The target was a bacterial glutamine cyclotransferase: MLMPSVASTQARPATAASTAARAPMAGVTVVARYPHDATAFTEGLIWHDGALYESVGREGQSDVRRVRLADGKVERRGTIPPAQFGEGLAAWRNELISLTWHDGIAHRWNAKTLKRHGQSRFVSEGWGLTSDGHALIQSDGTATLRFLDPMTLKVRRQVSVTLNGRPLDQINELEWVDGAILANVWHQPFLVRIDPASGRVTRIIDLRPLVAEIGARDPEAVANGIAYDAAKKRLFVTGKLWPTVFEIRLNDR

The starting nanobody, numbered sequentially like the target, was: EVQLVESGGGLVQTGGSLRLSCTASGSISSFYMMGWYRQVPGTQYELVAGIYSSGRTNYEDSVKGRFTISRDNAKNTLYLQMNSLKPEDTGMYYCAGWRFKHFISSWGQGTQVTVSS

Predicted structure:
């Protein structure tokens, strides 16, 4: 003898957002390969005003440089104080802005001459830097991205980066690409695409084939550095101590 | 300088388990990250598992669900529990520690893991 119980069946099953809404993975296609200074400890990479610029780290070796894409020649460079460690790089109008790792100092550069002409202070560690055209965007190795006033570097707002509903820390080099943030994750062979409003990862980009091609024996030769030529829709990636800059296309399908 | 020494490697059949240990000569609580690399000689190092100072862990896709990284700060020891072992897990396993973002500050000599068919 069974009595049917009246159960509330109205609740639509919540999609288990952590399983049903997993960020999709995409591969890449290599469009071209360009020489890269294999001694460069790449901490920032940008395409600005028709040219490739790079911030290079390590004590006593840190600089900001203009790089000729075709052959990797360093056309111009400027150094920072030798006790500082150069990090992320972004452009703002006629300036480049580069972070330092620990010093809370960002250097401001004339973009054409690569002469330092000022500095600003910022909070936390300096890892990646990019711009959405309204703010600078800073990573510090945590899950936090900070949106900064480009002139004062004061924090306007921040977001927490999440992958499949969980915080994703170790966010490293950054690049603004068509309304989204692409990021390296420290010591991971992937990029992530981040929605700047929510901080949600919307795509994982698989760089494992590129890492395998480099075949570096130095464990610190990790993928790092993303530049985007918006005018020609060209995406460039490289890594610390890599001999190659890759031009890639994302396999979005 | 903190020294790292791995142990627990050996020969095991497919489907078996091993637990690797990495004992440090000093405190591991100050490391930004610790991790396990593996390498077949003549190939690149592969980061198999990492554990950050926040406690967040990360795994290479081919080991996810089978391997578990953990640490015991009181014993200054890092562990890798390896279950459901496969022949492609064969390699030399290294423990590494980062006191700073930019370089491995401590690196062990490795322990061999061999998984027979």
């Amino acid at each position: 003898m069974l009595m049917p119980s009246v159960a509330s069946t109205q609740a639509r099953p919540a999609t288990a957002a952590s399983t049903a809404a997993r960020a999709p993975m995409a591969g890449v296609t290599v469009v071209a390969r360009y020489p890269h200074d294999a001694t460069a400890f790449t901490e920032g990479l940008i395409w600005h005003d028709g040219a490739l610029y790079e911030s290079v780290g390590r004590e006593g070796q840190s600089d900001v440089r203009r790089v000729r894409l075709a052959d990797g020649k360093v056309e111009r460079r400027g150094t920072i104080p030798p006790a500082q460690f150069g990090e992320g790089l972004a452009a703002w109008r006629n300036e480049l802005i580069s972070l330092t790792w620990h010093d809370g100092i960002a250097h401001r550069w004339n973009a054409k001459t690569l002469k330092r002409h000022g500095q600003s202070r910022f909070v936390s560690e300096g890892w990646g830097l990019t711009s959405d055209g309204h703010a600078l965007i800073q990573s510090d190795g945590t899950a936090t991205l900070r949106f900064l006033d480009p002139m004062t570097l004061k924090v306007r707002r921040q977001v927490s980066v999440t992958l499949n509903g969980r915080p994703l820390d170790q966010i490293n080099e950054l690049e603004w690409v068509d309304g989204a943030i692409l990021a390296n994750v420290w010591h991971q062979p992937f990029l992530v695409r981040i929605d700047p409003a929510s901080g949600r990862v919307t795509r994982i980009i698989d760089l494992r084939p590129l890492v395998a091609e480099i075949g570096a024996r130095d464990p610190e030769a990790v993928a790092n550095g993303i530049a985007y030529d918006a005018a020609k829709k060209r995406l460039f990636v490289t890594g610390k101590l890599w001999p190659t800059v890759f031009e890639i296309r994302l396999n979005d399908r | 300088e903190v020294q790292l020494v791995e142990s627990g490697g050996g020969l095991v059949q497919t489907g078996g388990s091993l637990r690797l240990s990495c004992t440090a000569s000093g405190s591991i609580s100050s490391f930004y990250m610790m991790g396990w690399y593996r390498q077949v000689p003549g190939t690149q190092y592969e980061l198999v598992a990492g554990i950050y100072s926040s406690g967040r862990t990360n795994y290479e896709d081919s080991v996810k669900g089978r391997f578990t990284i953990s640490r015991d700060n009181a014993k200054n020891t890092l562990y890798l529990q390896m279950n459901s072992l496969k022949p492609e897990d064969t390699g030399m396993y290294y423990c590494a520690g980062w006191r700073f973002k930019h370089f491995i500050s401590s690196w062990g000599q490795g322990t061999q893991v061999t998984v027979s068919s």

Every structure and outcome here was computed by modelling and comparing interfaces, and none was measured.

The first variant carried W98F in CDR3. The binder's W98 lay against target W186 and H187 and hydrogen-bonded to H187 and E220. Due to this substitution, the predicted interaction was severely undermined, and the starting design remained the template, the best design so far. No reliable pose emerged, but phenylalanine has a smaller ring and no side-chain donor, and either could have mattered.

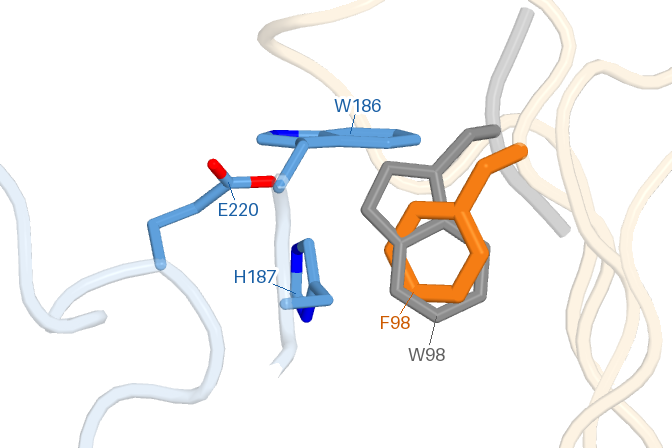
W98F is shown with the old side chain in gray, the new one in orange, and target W186, H187 and E220 in blue. Here and below, any dashes link polar atoms that lie close in one sampled model; the text follows the consensus of the predictions, so the two can differ.

N58D changed a CDR2 asparagine that only grazed target Q188. Following this substitution, the target was predicted to be bound less well than by the template. The variant could not be placed with confidence. Since aspartate is nearly the same shape as asparagine, the added negative charge was a plausible cause.

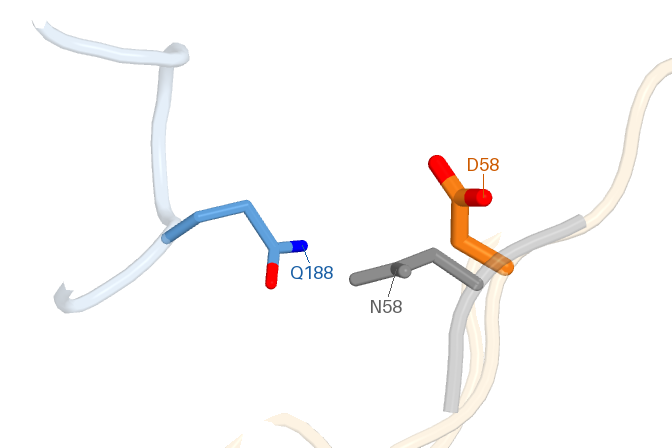
N58D is shown beside target Q188.

W98D put a short acid in place of the tryptophan that met target W186, H187 and E220. Once the binder took it on, its modelled engagement with the target was greatly impaired. There was no dependable structure to inspect, though aspartate would give up most of the packing surface and might repel E220.

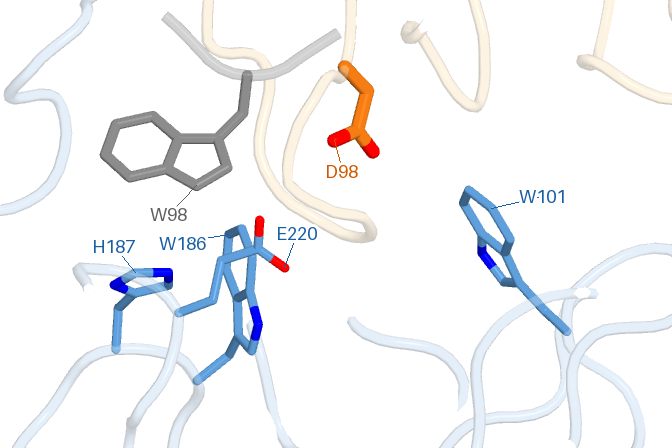
W98D is shown with target W101, W186, H187 and E220.

F103I replaced a CDR3 phenylalanine that made only glancing contact with target E220. In a word, the prediction was worse, and the template stayed. The pose was uncertain, and so faint an original contact did not explain the loss.

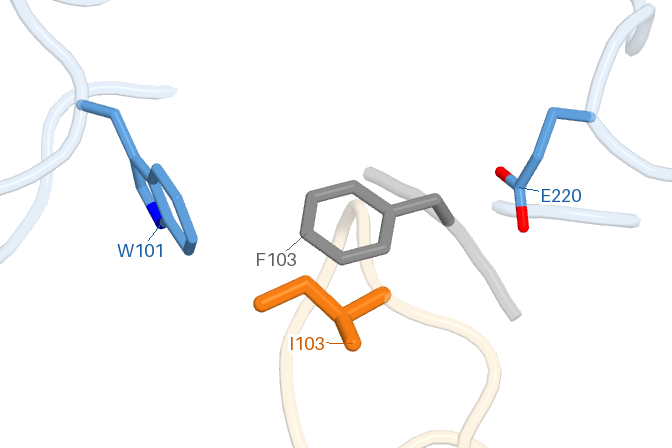
F103I is shown near target W101 and E220.

N58I placed a branched hydrophobic residue where the binder's asparagine had brushed target Q188. When it was applied, predicted binding strengthened greatly, and this variant became the template. I58 packed against Q188, the binder's R56 gained a hydrogen bond to that same glutamine, and its Y32 gained packing against target E125. Isoleucine probably gave Q188 a surface to rest on and steadied CDR2, which the more polar asparagine and aspartate apparently could not.

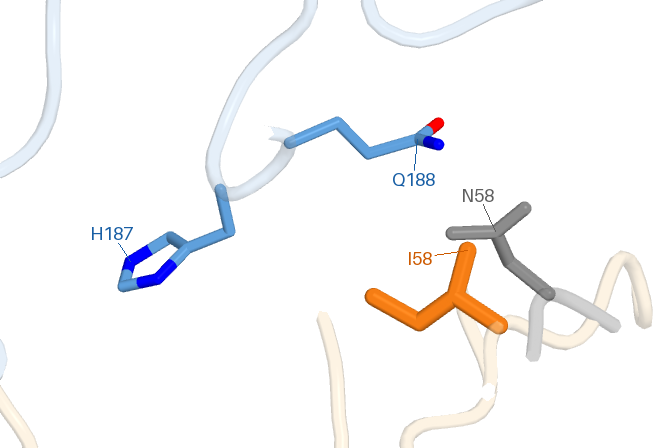
N58I is shown with target H187 and Q188.

The next variant combined S54I, R56Y, W98D and F103W. In CDR2, S54 hydrogen-bonded to target D169, while R56 formed a salt bridge with D169 and hydrogen bonds to its backbone and to Q188. In CDR3, W98 engaged target W186, H187 and E220, and F103 skimmed E220. The verdict on predicted binding was much worse, and no trustworthy pose was found. W98D had been very damaging alone and may have sufficed, although losing both partners of D169 could have added to the cost.

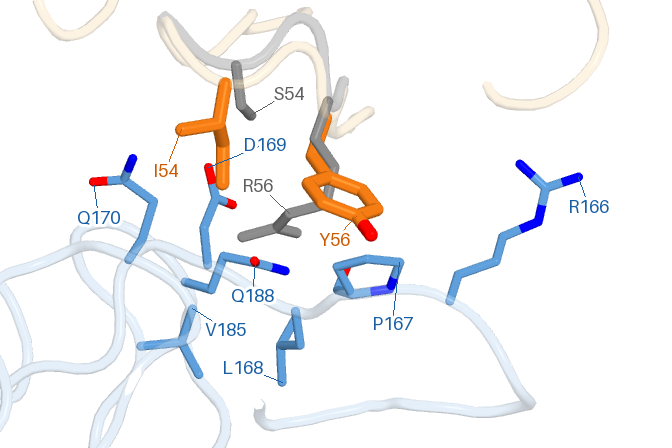
R56Y and S54I are laid onto the earlier design's pose, near target D169, Q170 and Q188.

S54N, R56D, H102W and I104E were tried together. Besides the CDR2 pair holding target D169, they changed the binder's H102, which sat against target F41, F85 and W101 and hydrogen-bonded to E43 and E87. The binder's I104 had rested on target P219, its backbone bonded to E220. Due to these substitutions, the computed interaction was badly weakened, and none was kept. Without a credible pose the cause stayed open, but acids placed near D169 and E220 invited repulsion, and tryptophan may have crowded the histidine's site.

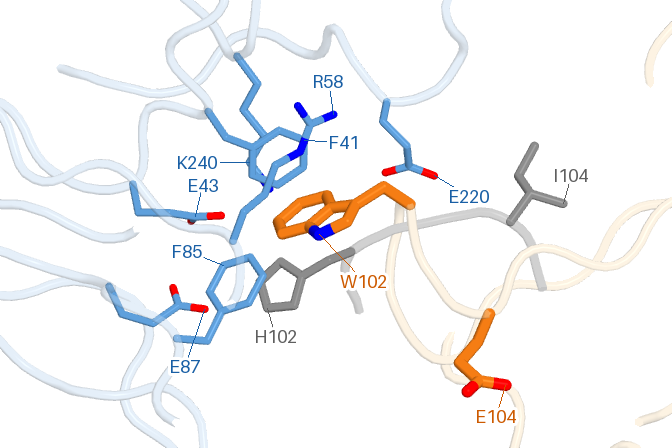
H102W and I104E are laid onto the earlier design's pose, among target F41, E43, F85, E87 and E220.

W98M exchanged the indole lying on target W186 and H187 for a flexible hydrophobic chain. Following it, the target was expected to be held far less well than by the template. The binder's placement was unresolved, but the result suggested that hydrophobicity alone could not stand in for a broad, rigid ring.

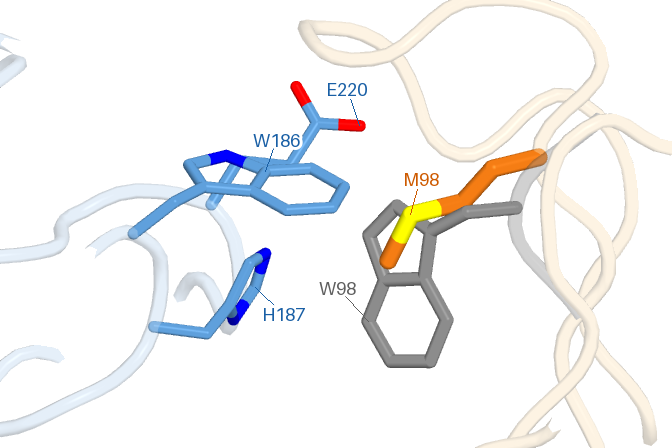
W98M is shown with target W186, H187 and E220.

S54Q lengthened the CDR2 side chain that hydrogen-bonded to target D169. With this substitution, the binder's predicted engagement was sharply impaired. Q54 hardly met D169, and the binder's R56 lost its bond to the D169 backbone. Packing of binder Y32 on target E125 and of binder Y52 on target W186 also disappeared. Glutamine was probably too long for a close contact and displaced its neighbours.

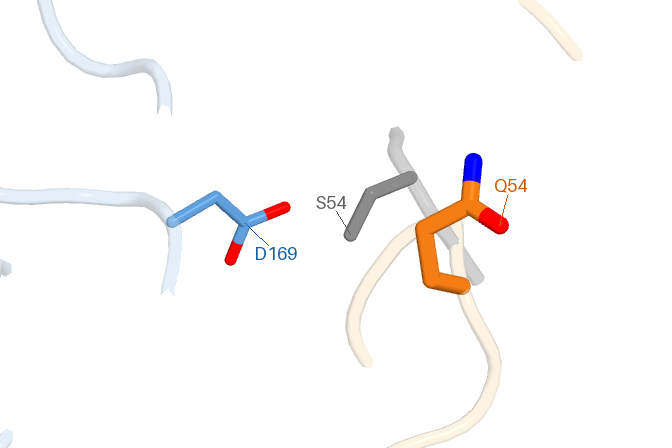
S54Q is shown beside target D169.

M33I altered the CDR1 methionine that lay against target W186 and H187. Summed up briefly, the prediction was far worse. No pose was firm enough to show why, but isoleucine branches near the backbone and may have lacked the reach and flexibility to fit those rings.

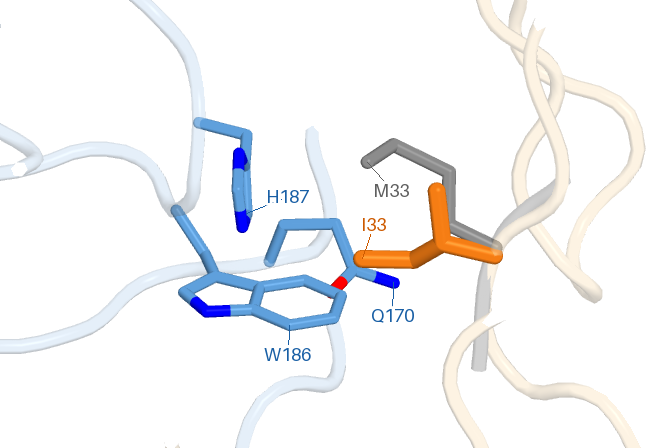
M33I is laid onto the earlier design's pose, with target Q170, W186 and H187.

W98Y put a phenol where the binder's indole packed against target W186 and H187 and bonded to H187 and E220. When it was applied, modelled binding weakened greatly, leaving the N58I template in place. Y98 kept that packing and the H187 hydrogen bond, but only leaned on E220 without bonding to it. With so much retained, the contacts hardly accounted for the size of the loss. Taken with phenylalanine, aspartate and methionine, the result pointed to a need for the indole's particular size and shape.

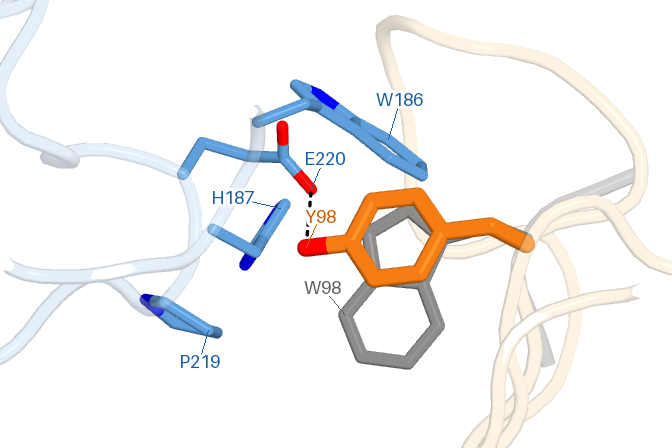
W98Y is shown with target W186, H187, P219 and E220.

Y32R replaced a CDR1 tyrosine that hydrogen-bonded to target E125 and packed against E125, W127 and W186. The verdict on predicted binding was an improvement, and the variant became the template. R32 still lay against both tryptophans but made no steady contact with E125. Elsewhere in the binder, the F103 backbone gained a hydrogen bond to target E220, W98 lost its own, and K101 came near the like-charged target K240. These mixed changes did not clearly explain the gain, though a positive charge may have suited the acidic surroundings.

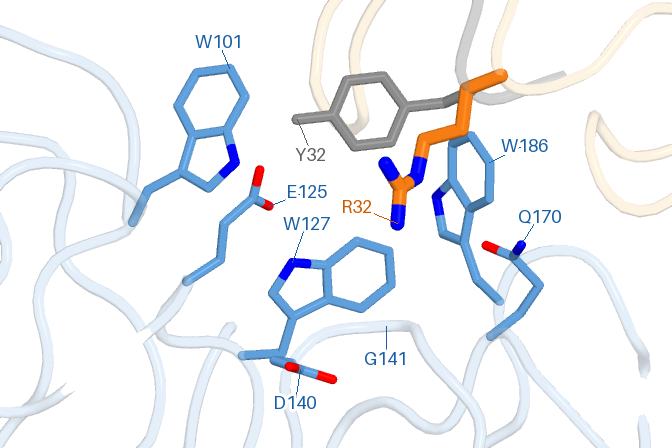
Y32R is shown among target E125, W127, D140 and W186.

Another variant combined S54T, T57L, K101G and F103T. The binder's S54 bonded to target D169, T57 had no lasting contact, and F103 touched target W101 and bonded through its backbone to E220. The binder's K101 formed salt bridges with target E43 and E87, hydrogen-bonded to N172, and lay among W101, W127 and W186. Due to this set, the predicted interaction was heavily undermined, and the template was unchanged. T54 kept the D169 bond and L57 remained free, but G101 and T103 scarcely reached the target, and the binder's R32 and Y52 lost their tryptophan packing. New packing by its H102 and I104 did not compensate. Removing the lysine from its acidic, aromatic pocket was the likeliest cause, although no variant isolated K101G.

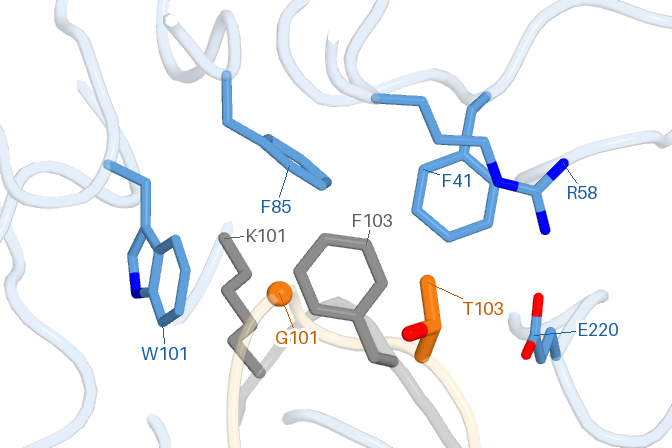
K101G and F103T are shown near target F85, W101 and E220, with the old binder laid onto the new pose.

K101R changed only the CDR3 lysine that paired with target E43 and E87. Following it, the target was predicted to be bound more weakly than by the template, so the lysine stayed. R101 retained the salt bridges and the N172 bond and was still near target K240, but no longer packed against target W101. The binder's R32, R56 and F103 lost their respective contacts with target W127, Q188 and E220. The charge appeared suitable, but the bulkier group may have fitted poorly in the loop as it stood.

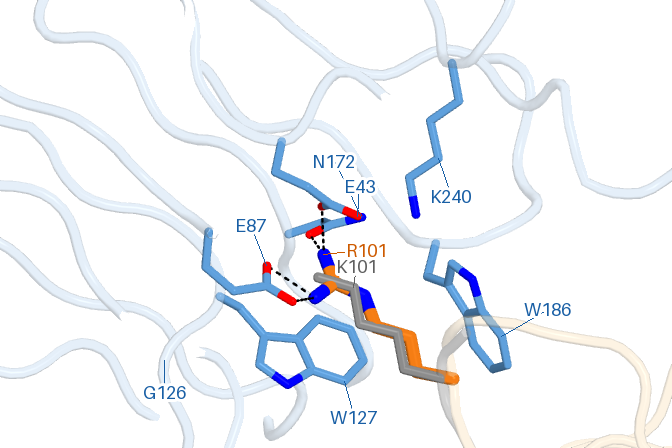
K101R is shown with target E43, E87, W127, N172, W186 and K240.

T57L, F100G, K101R and F103L were then made together. The binder's T57 had no regular partner, its F100 and F103 both rested on target W101, the F103 backbone bonded to target E220, and K101 bridged target E43 and E87. Once the binder took on this set, its predicted engagement was enhanced, and all four substitutions were kept. The pose shifted. R101 held the salt bridges and packed against target F85, W101 and W127, still near K240 but without the N172 bond. L103 lay on target P219 and E220, G100 made only light contact, and L57 had no steady partner. The binder's W98 regained its E220 bond, and H102 bonded to target E59 while leaving F41 and F85. Binder Y52 stopped packing against target W186. Since K101R alone had scored worse, glycine or leucine may have let CDR3 rearrange around the arginine, but no single substitution could be credited.

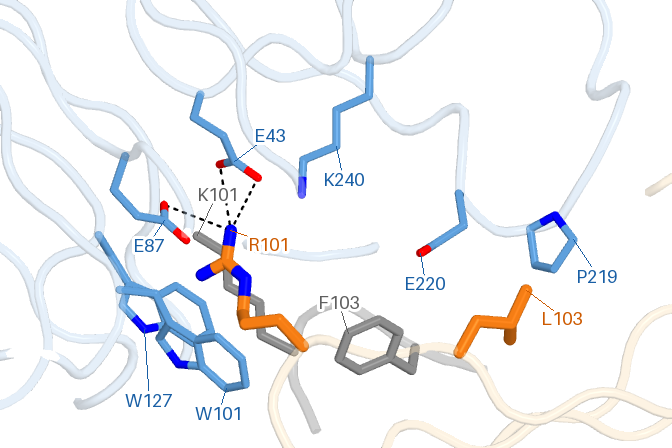
K101R and F103L are shown with target E43, E87, W101, W127, P219 and E220.

That variant was the best overall and was predicted to bind far better than the starting design. It carried Y32R, T57L, N58I, F100G, K101R and F103L: EVQLVESGGGLVQTGGSLRLSCTASGSISSFRMMGWYRQVPGTQYELVAGIYSSGRLIYEDSVKGRFTISRDNAKNTLYLQMNSLKPEDTGMYYCAGWRGRHLISSWGQGTQVTVSS

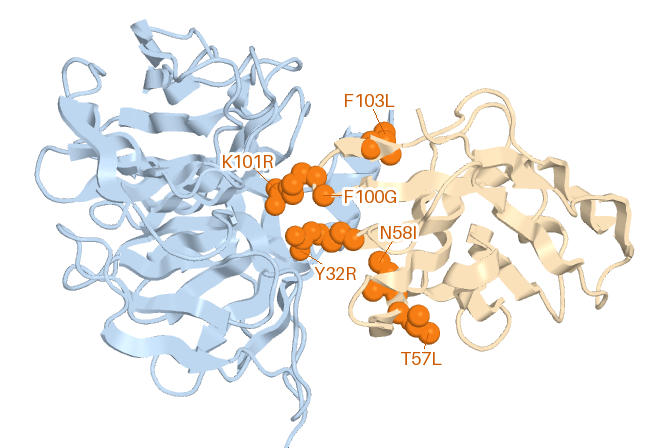
The whole final complex is shown with the target in pale blue, the binder in pale orange, and side chains that differ from the start as orange spheres.

Overall, the predictions favored a binder that met this target's acids with positive charge and its exposed rings with closely fitted packing. Binder position 101 called for a long cation reaching target E43 and E87, either lysine or, alongside the other CDR3 changes, arginine. Arginine also suited position 32, where in the best design it lay on target W127 and W186 and formed a salt bridge with E125. Target W186 and H187 were best covered by the binder's W98 and M33. In CDR2, the favored arrangement was a small S54 and a positive R56 on target D169, with hydrophobic I58 against Q188. The predictions disfavored every tested replacement of W98, isoleucine at 33, glutamine at 54 and aspartate at 58. On the weaker evidence of combined substitutions, they also argued against emptying the pocket at position 101 or adding acids beside target D169 and E220.